The target is a STAS domain-containing protein from the Rhizobium/Agrobacterium group: MDTPKQYYESINLPDVLSIRSASELYSKFIDEFDSNDTIVVSISESAEADLSFIQLIESARRQAKADGKTFKLSMPARGSVLKVLERAGFIESFDQEDENFWLHKEVKL

The starting design is a minibinder of 91 residues: SKKEAAEEALEILEEGLEEFEEEAQGTEEDEQLIIAFEDLIDMAEYAQNNPLIYKFLISQLKIAIKFYSRKGEKIAVKAFKEALELVEENA

The site combines a hydrophobic patch, which includes the target's Ile19, Leu51, Leu56 and Phe90, with polar and charged residues such as Ser23, Gln55, Arg87 and Glu92. The binder covers it with helix 2, helix 3 and the loop between them. Helix 2 runs from target Arg87 past Leu51 to Ile19 and Arg20, while helix 3 comes back from target Tyr26 across Gln55 to Gly89 and Glu92.

Every structure and every effect on binding described here comes from computation rather than from an experiment. Each mutant is made from, and compared with, the best design so far, called the parent.

## L52P

Putting proline in place of the binder's Leu52, near the start of helix 3, is predicted to be harmful. The leucine rests against target Tyr26, whereas the proline finds no lasting contact. Farther along the helix, binder Phe56 loses target Leu56, and binder Ser59 loses its hydrogen bond to target Gln55. Proline has less reach and constrains the backbone, so it may unsettle how the helix sits. Leu52 stays.

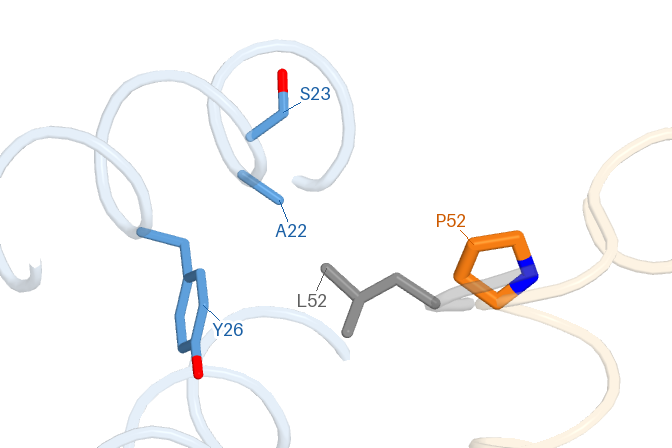
L52P with target Ala22, Ser23 and Tyr26, showing the old side chain in gray, the new one in orange and the target's residues in blue. In every panel, a dashed line is a polar contact in that particular model; only those that persist from model to model count as bonds in the text.

## S59A

Changing binder Ser59 to alanine is predicted to be neutral. This helix 3 serine forms a hydrogen bond with target Gln55, which alanine only grazes. The bond apparently adds little, perhaps because both partners can bond to water just as well when apart. The parent keeps its serine.

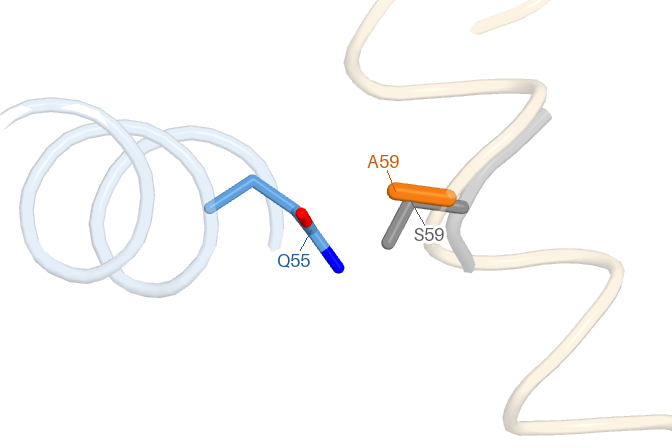
S59A beside target Gln55.

## A36L

On helix 2, replacing binder Ala36 with leucine is predicted to be beneficial. Alanine hardly reaches target Arg87, but leucine lies against both Arg87 and Ala88. Polar contacts appear as well: a salt bridge from binder Glu28 to target Lys83, and a hydrogen bond from binder Gln32 to target Arg87. The larger hydrophobic side chain probably fills space that alanine leaves empty. This mutant becomes the parent.

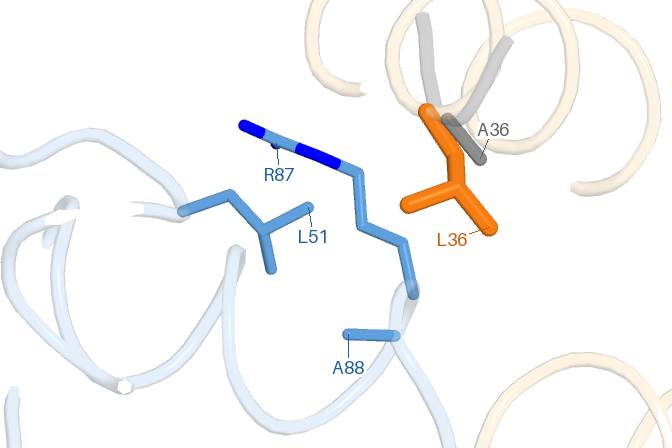
A36L with target Leu51, Arg87 and Ala88.

## L36M

Exchanging the new Leu36 for methionine is predicted to be harmless, though no improvement. Methionine keeps the contacts with target Arg87 and Ala88 and extends to Leu51, while binder Gln32 gives up its hydrogen bond to Arg87. Either of these medium-sized hydrophobic side chains seems to fill the space adequately, and leucine is retained.

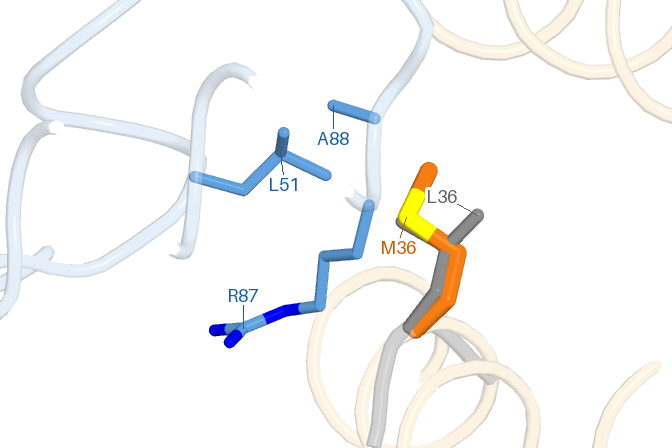
L36M among target Leu51, Arg87 and Ala88.

## I35T

Threonine in place of binder Ile35, also on helix 2, is computed to be unfavorable. Both residues touch target Arg87, but the mutant loses the links from binder Glu28 to target Lys83 and from binder Gln32 to Arg87. Threonine is smaller, more polar and a poorer helix former, so it may give this end of the interface less support. The mutation is dropped.

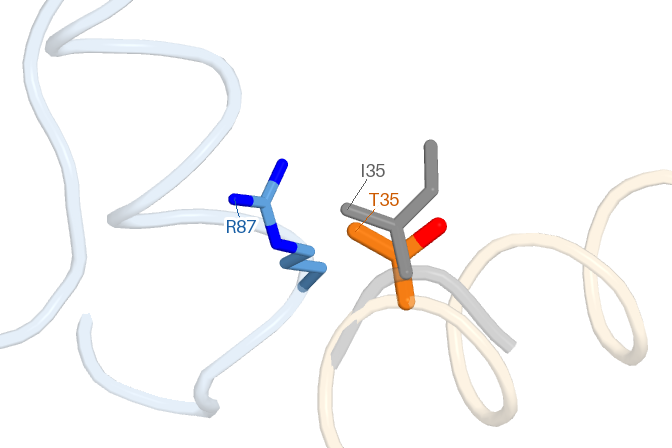
I35T next to target Arg87.

## S59L

Leucine at binder position 59 is predicted to be strongly deleterious. The parent's serine bonds to target Gln55, but the mutant cannot be placed reliably on the target, so its contacts are unknown. Since alanine is tolerated here, the missing hydroxyl is an unlikely cause. More plausibly, leucine is too bulky for the space beside Gln55. Ser59 remains.

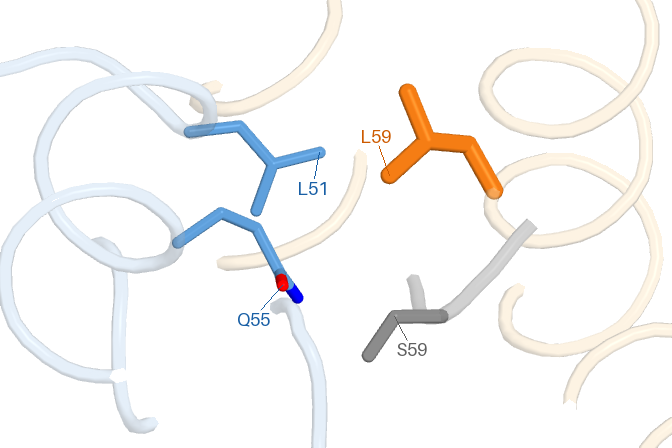
S59L laid onto the parent's pose, with target Leu51 and Gln55.

## F67Y

Turning the binder's Phe67 into tyrosine is predicted to be neutral. From this spot on helix 3, either ring lies against target Gly89 and Glu92. Glycine leaves the backbone exposed for a flat ring to cover, and the added hydroxyl finds no evident partner. The parent is unchanged.

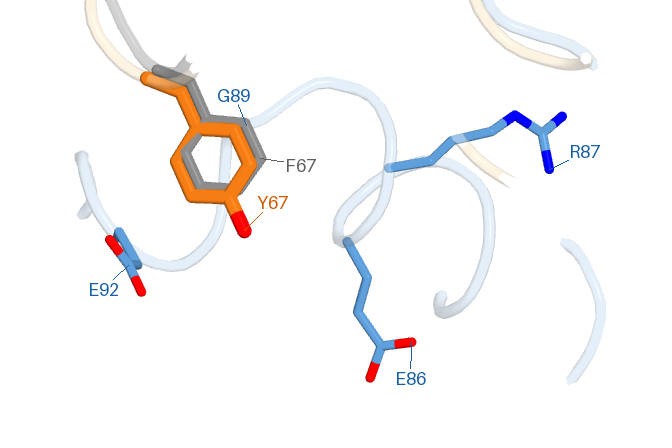
F67Y with target Glu86, Arg87, Gly89 and Glu92.

## D42N

Swapping binder Asp42 for asparagine on helix 2 is computed to be neither favorable nor unfavorable. The aspartate sits near another negative charge, target Asp50. Asparagine removes that pairing and just brushes target Ile19. The repulsion may be weak to begin with, as it often is where water screens the charges. Asp42 is kept.

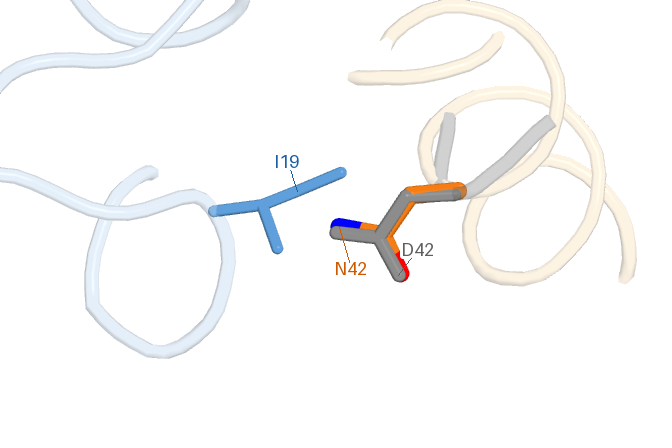
D42N near target Ile19.

## D39E

Lengthening binder Asp39 to glutamate is predicted to be helpful. The aspartate, on helix 2, already touches target Leu51 and forms a salt bridge with target Arg87. Glutamate does both and adds a hydrogen bond to the backbone of Leu51. The charge is the same, so the gain probably comes from reach: an extra methylene lets the carboxylate meet the backbone. D39E joins A36L in the parent.

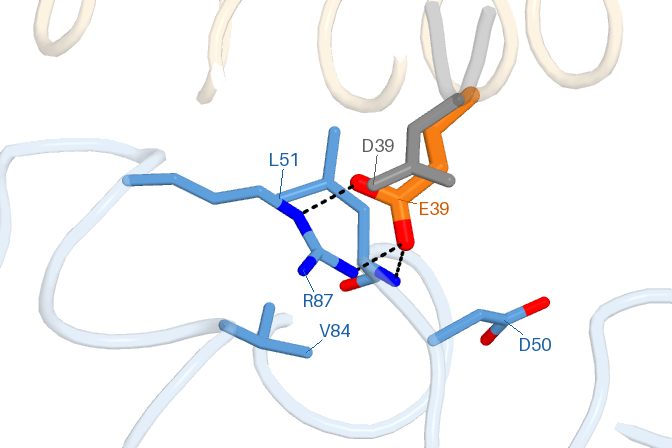
D39E with target Asp50, Leu51, Val84 and Arg87.

## I63R

Arginine in place of binder Ile63, on helix 3, is predicted to be neutral. Like isoleucine, it contacts target Gly89 and Phe90, presumably through the nonpolar stem of its side chain. It also forms a hydrogen bond with target Ser93, while binder Leu36 loses a contact that it has with target Leu51 in the current parent. The gain and loss may cancel, and Ile63 stays.

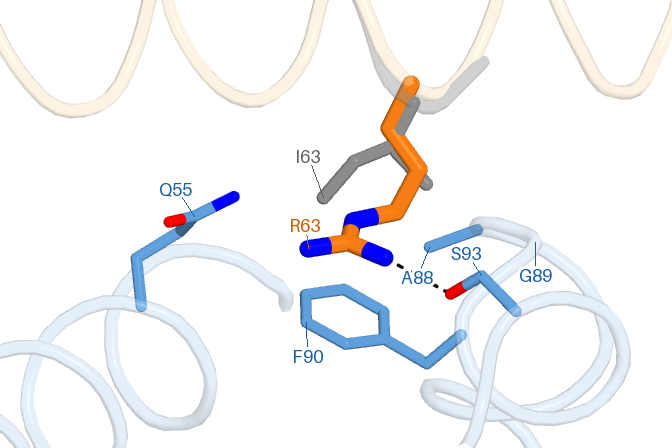
I63R with target residues including Gly89, Phe90 and Ser93.

## M43F

Replacing binder Met43 with phenylalanine is computed to be favorable. Methionine reaches from helix 2 to target Ile19 and Leu51, and the ring keeps both while adding target Ser52 and Gln55. A broad, rigid side chain seems to fit this part of the patch better than a thin, flexible one.

The surroundings adjust too. Binder Tyr46 gains a hydrogen bond to target Arg20, and binder Asp42 is no longer close to target Asp50. Contacts lapse between binder Phe56 and target Ser59, and between binder Gln60 and target Phe90. M43F is carried forward.

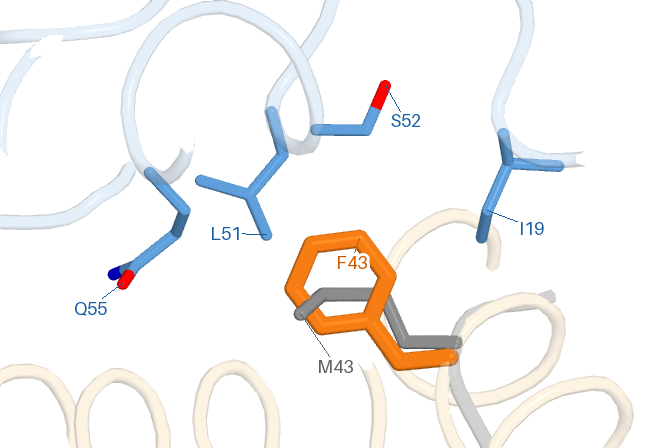
M43F with target Ile19, Leu51, Ser52 and Gln55.

## Y46R

Mutating binder Tyr46 to arginine, late in helix 2, is predicted to be very harmful. Tyrosine lies against target Ile19 and Arg20 and hydrogen-bonds to the latter, whereas arginine only skims Ile19. The binder shifts: its Phe43 loses target Gln55, its Leu52 loses target Ser23, and its Gln60 touches Gln55 without the former hydrogen bond. The likely trouble is the loss of the ring combined with a new positive charge near target Arg20. Tyr46 is retained.

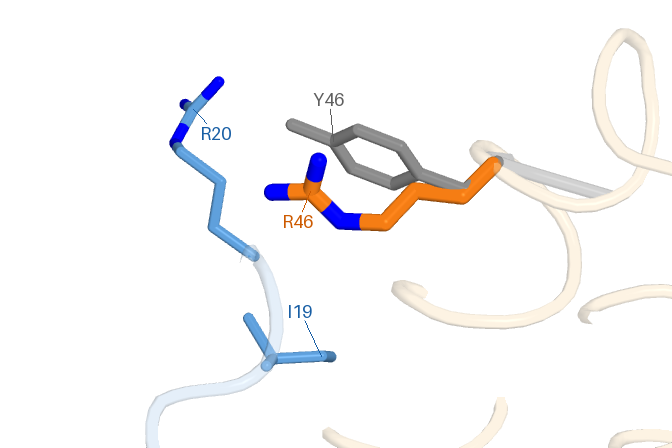
Y46R with target Ile19 and Arg20, the parent laid onto the mutant's pose.

## F67Y in a new parent

With D39E and M43F now present, tyrosine at binder position 67 is again predicted to be neutral. It covers target Gly89 and Glu92 just as phenylalanine does, so the changes on helix 2 appear to have created no use for the hydroxyl. Phe67 stays.

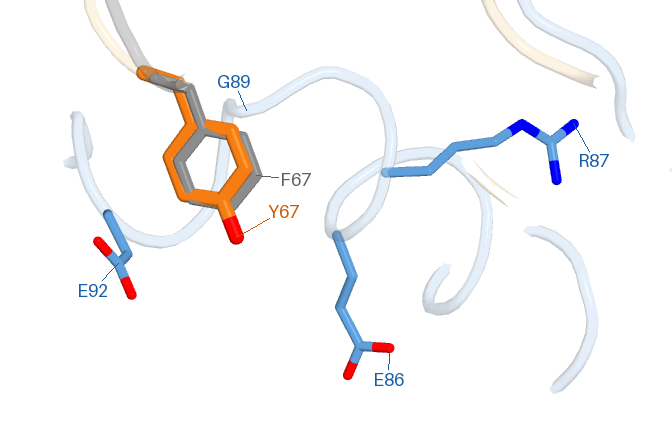
F67Y in the updated parent, with target Glu86, Arg87, Gly89 and Glu92.

## A64F

Enlarging binder Ala64 to phenylalanine on helix 3 is predicted to be beneficial. Alanine makes only a glancing contact with target Ala88, while the ring settles against both Ala88 and Leu51. Binder Phe56 also picks up target Ala22 and Ser52.

There are apparent costs on helix 2. The binder loses Glu28's salt bridge to target Lys83, along with Gln32's hydrogen bond and Ile35's contact to target Arg87, and its Glu39 now lies near the like charge of target Asp50. Fuller packing at the center seems to outweigh these changes, and the mutant becomes the parent.

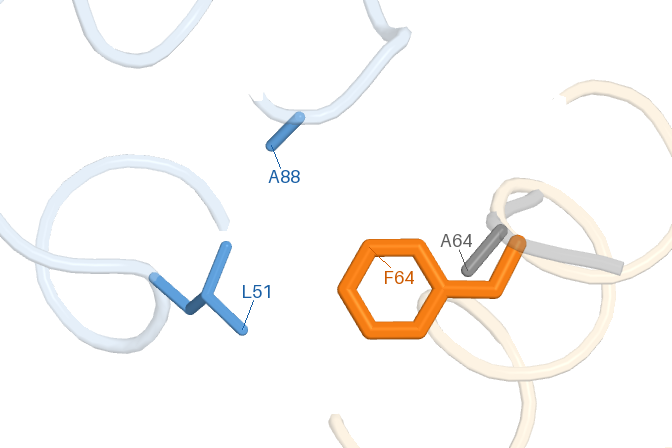
A64F with target Leu51 and Ala88.

## F56M

Methionine in place of binder Phe56 is computed to be highly unfavorable. This helix 3 ring spans target Ala22, Ser52, Gln55 and Leu56, and methionine holds none of them consistently. The binder moves, separating its Gln32 from target Arg87 and its Leu52 from target Ala22, and breaking the hydrogen bond from its Asn50 to target Ser23. Hydrophobicity alone appears insufficient here without the ring's size and shape. The parent stands.

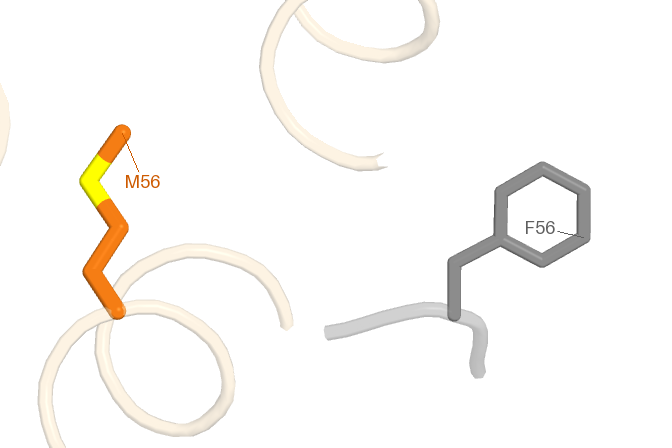
F56M with the parent laid onto the mutant's pose and no target residue near enough to draw.

## F43I

Changing binder Phe43 to isoleucine is predicted to be severely deleterious. The contacts with target Ile19, Leu51, Ser52 and Gln55 give way to no stable contact, and the binder adopts a different pose. Methionine and phenylalanine both reach the patch from here, which suggests that isoleucine, shorter and branched close to the backbone, has the wrong shape. Phe43 is kept.

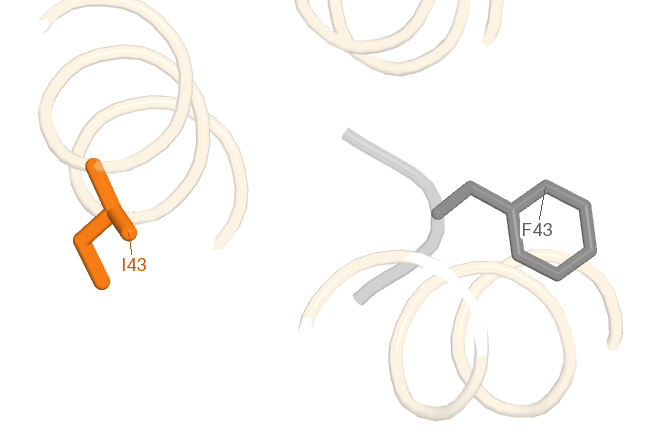
F43I with the parent laid onto the mutant's pose, where no target residue is within drawing range.

## F56H

Histidine at binder position 56 is predicted to be very harmful. Of phenylalanine's partners, it keeps only target Gln55. The binder slips, so that its Phe43 loses target Leu51, its Tyr46 loses target Arg20, and its Asn50 no longer bonds to target Ser23. Histidine is aromatic but smaller and more polar. Together with the methionine result, this suggests a need for a ring that is both large and hydrophobic. Phe56 remains.

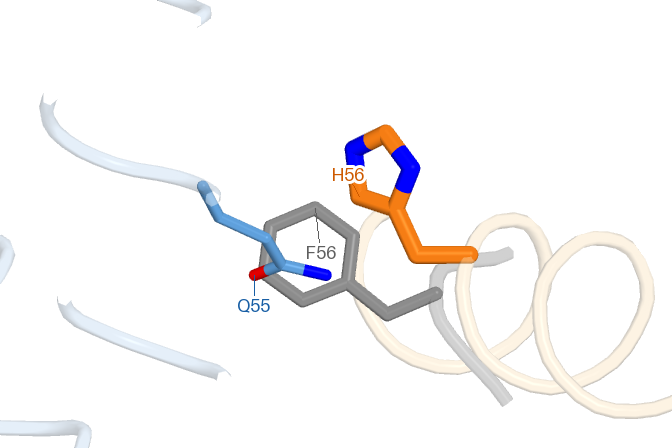
F56H with target Gln55, the parent laid onto the mutant's pose.

## E39G

Reducing binder Glu39 to glycine is computed to be strongly unfavorable. Glutamate touches target Leu51 and bonds to its backbone, despite the nearby charge of target Asp50. With glycine, no dependable arrangement of the complex emerges, so there are no new contacts to inspect. Removing the side chain probably forfeits an anchor, and glycine may also loosen helix 2. The mutation is discarded.

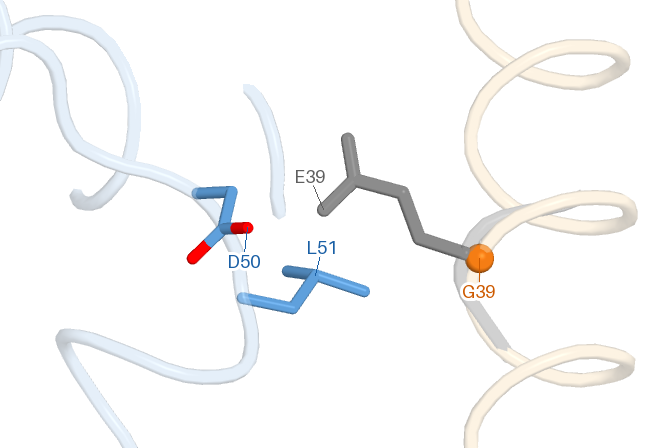
E39G laid onto the parent's pose, with target Asp50 and Leu51.

## F67S

Serine in place of binder Phe67 is predicted to be highly deleterious. In this parent the ring covers target Ala88, Gly89 and Glu92, while serine offers only a hydrogen bond to Glu92. Binder Arg70 also loses its salt bridge to Glu92, and binder Gln32 parts from target Arg87. Given that tyrosine is tolerated in earlier parents, the broad ring surface is probably what matters. Phe67 stays.

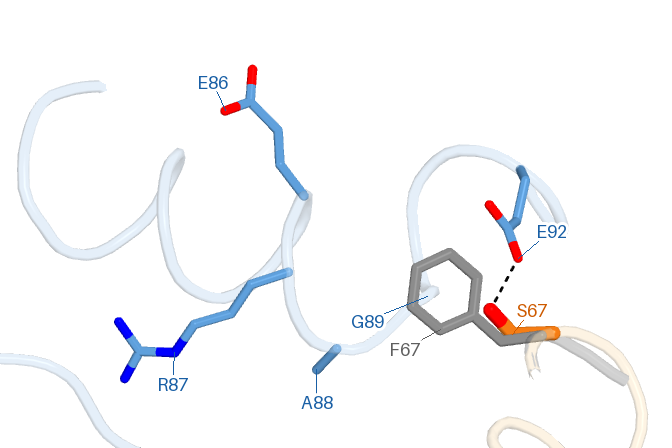
F67S with target residues including Ala88, Gly89 and Glu92.

## The resulting design

The best design is A36L+D39E+M43F+A64F, which is predicted to bind far better than the start and has a confidently modelled interface: SKKEAAEEALEILEEGLEEFEEEAQGTEEDEQLIILFEELIDFAEYAQNNPLIYKFLISQLKIFIKFYSRKGEKIAVKAFKEALELVEENA

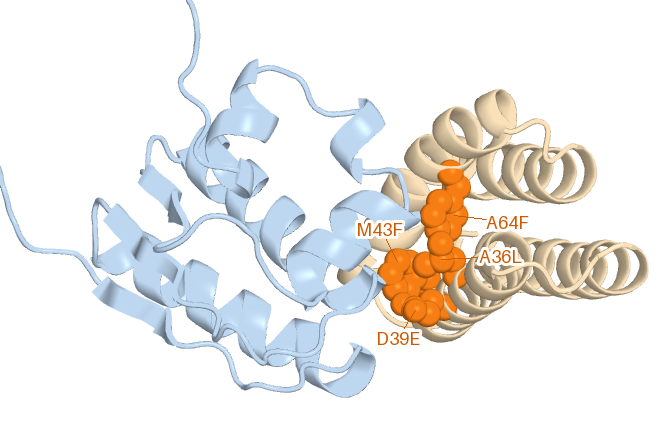
The whole final complex, with the target in pale blue, the binder in pale orange and the side chains that differ from the start as orange spheres.

## What this target wants

The predictions favor an aromatic core on the binder: Phe43 against target Ile19 and Leu51, Phe56 against target Ala22 and Leu56, and Phe64 against target Leu51 and Ala88. Rings also suit the flanks, with binder Tyr46 beside target Arg20, and phenylalanine or tyrosine at binder position 67 over target Gly89.

Elsewhere on the binder, they favor leucine or methionine at 36, a glutamate at 39 that can reach the backbone of target Leu51, and a small residue such as serine or alanine at 59. Position 63 accepts isoleucine or arginine, and position 42 aspartate or asparagine. Binder Asn50, Gln60 and Arg70 make polar contacts with target Ser23, Gln55 and Glu92, respectively, though no mutant tests them directly.

The changes predicted to be most costly are replacing the binder's rings at 43, 56 or 67 with the smaller side chains tried, arginine at 46, bulk at 59 and glycine at 39. Proline at 52 is also disfavored, as is threonine at 35 in the parent where it is tried. Overall, the predictions reward side chains that fill open space around target Leu51 and Ala88, with shape and reach mattering alongside hydrophobicity.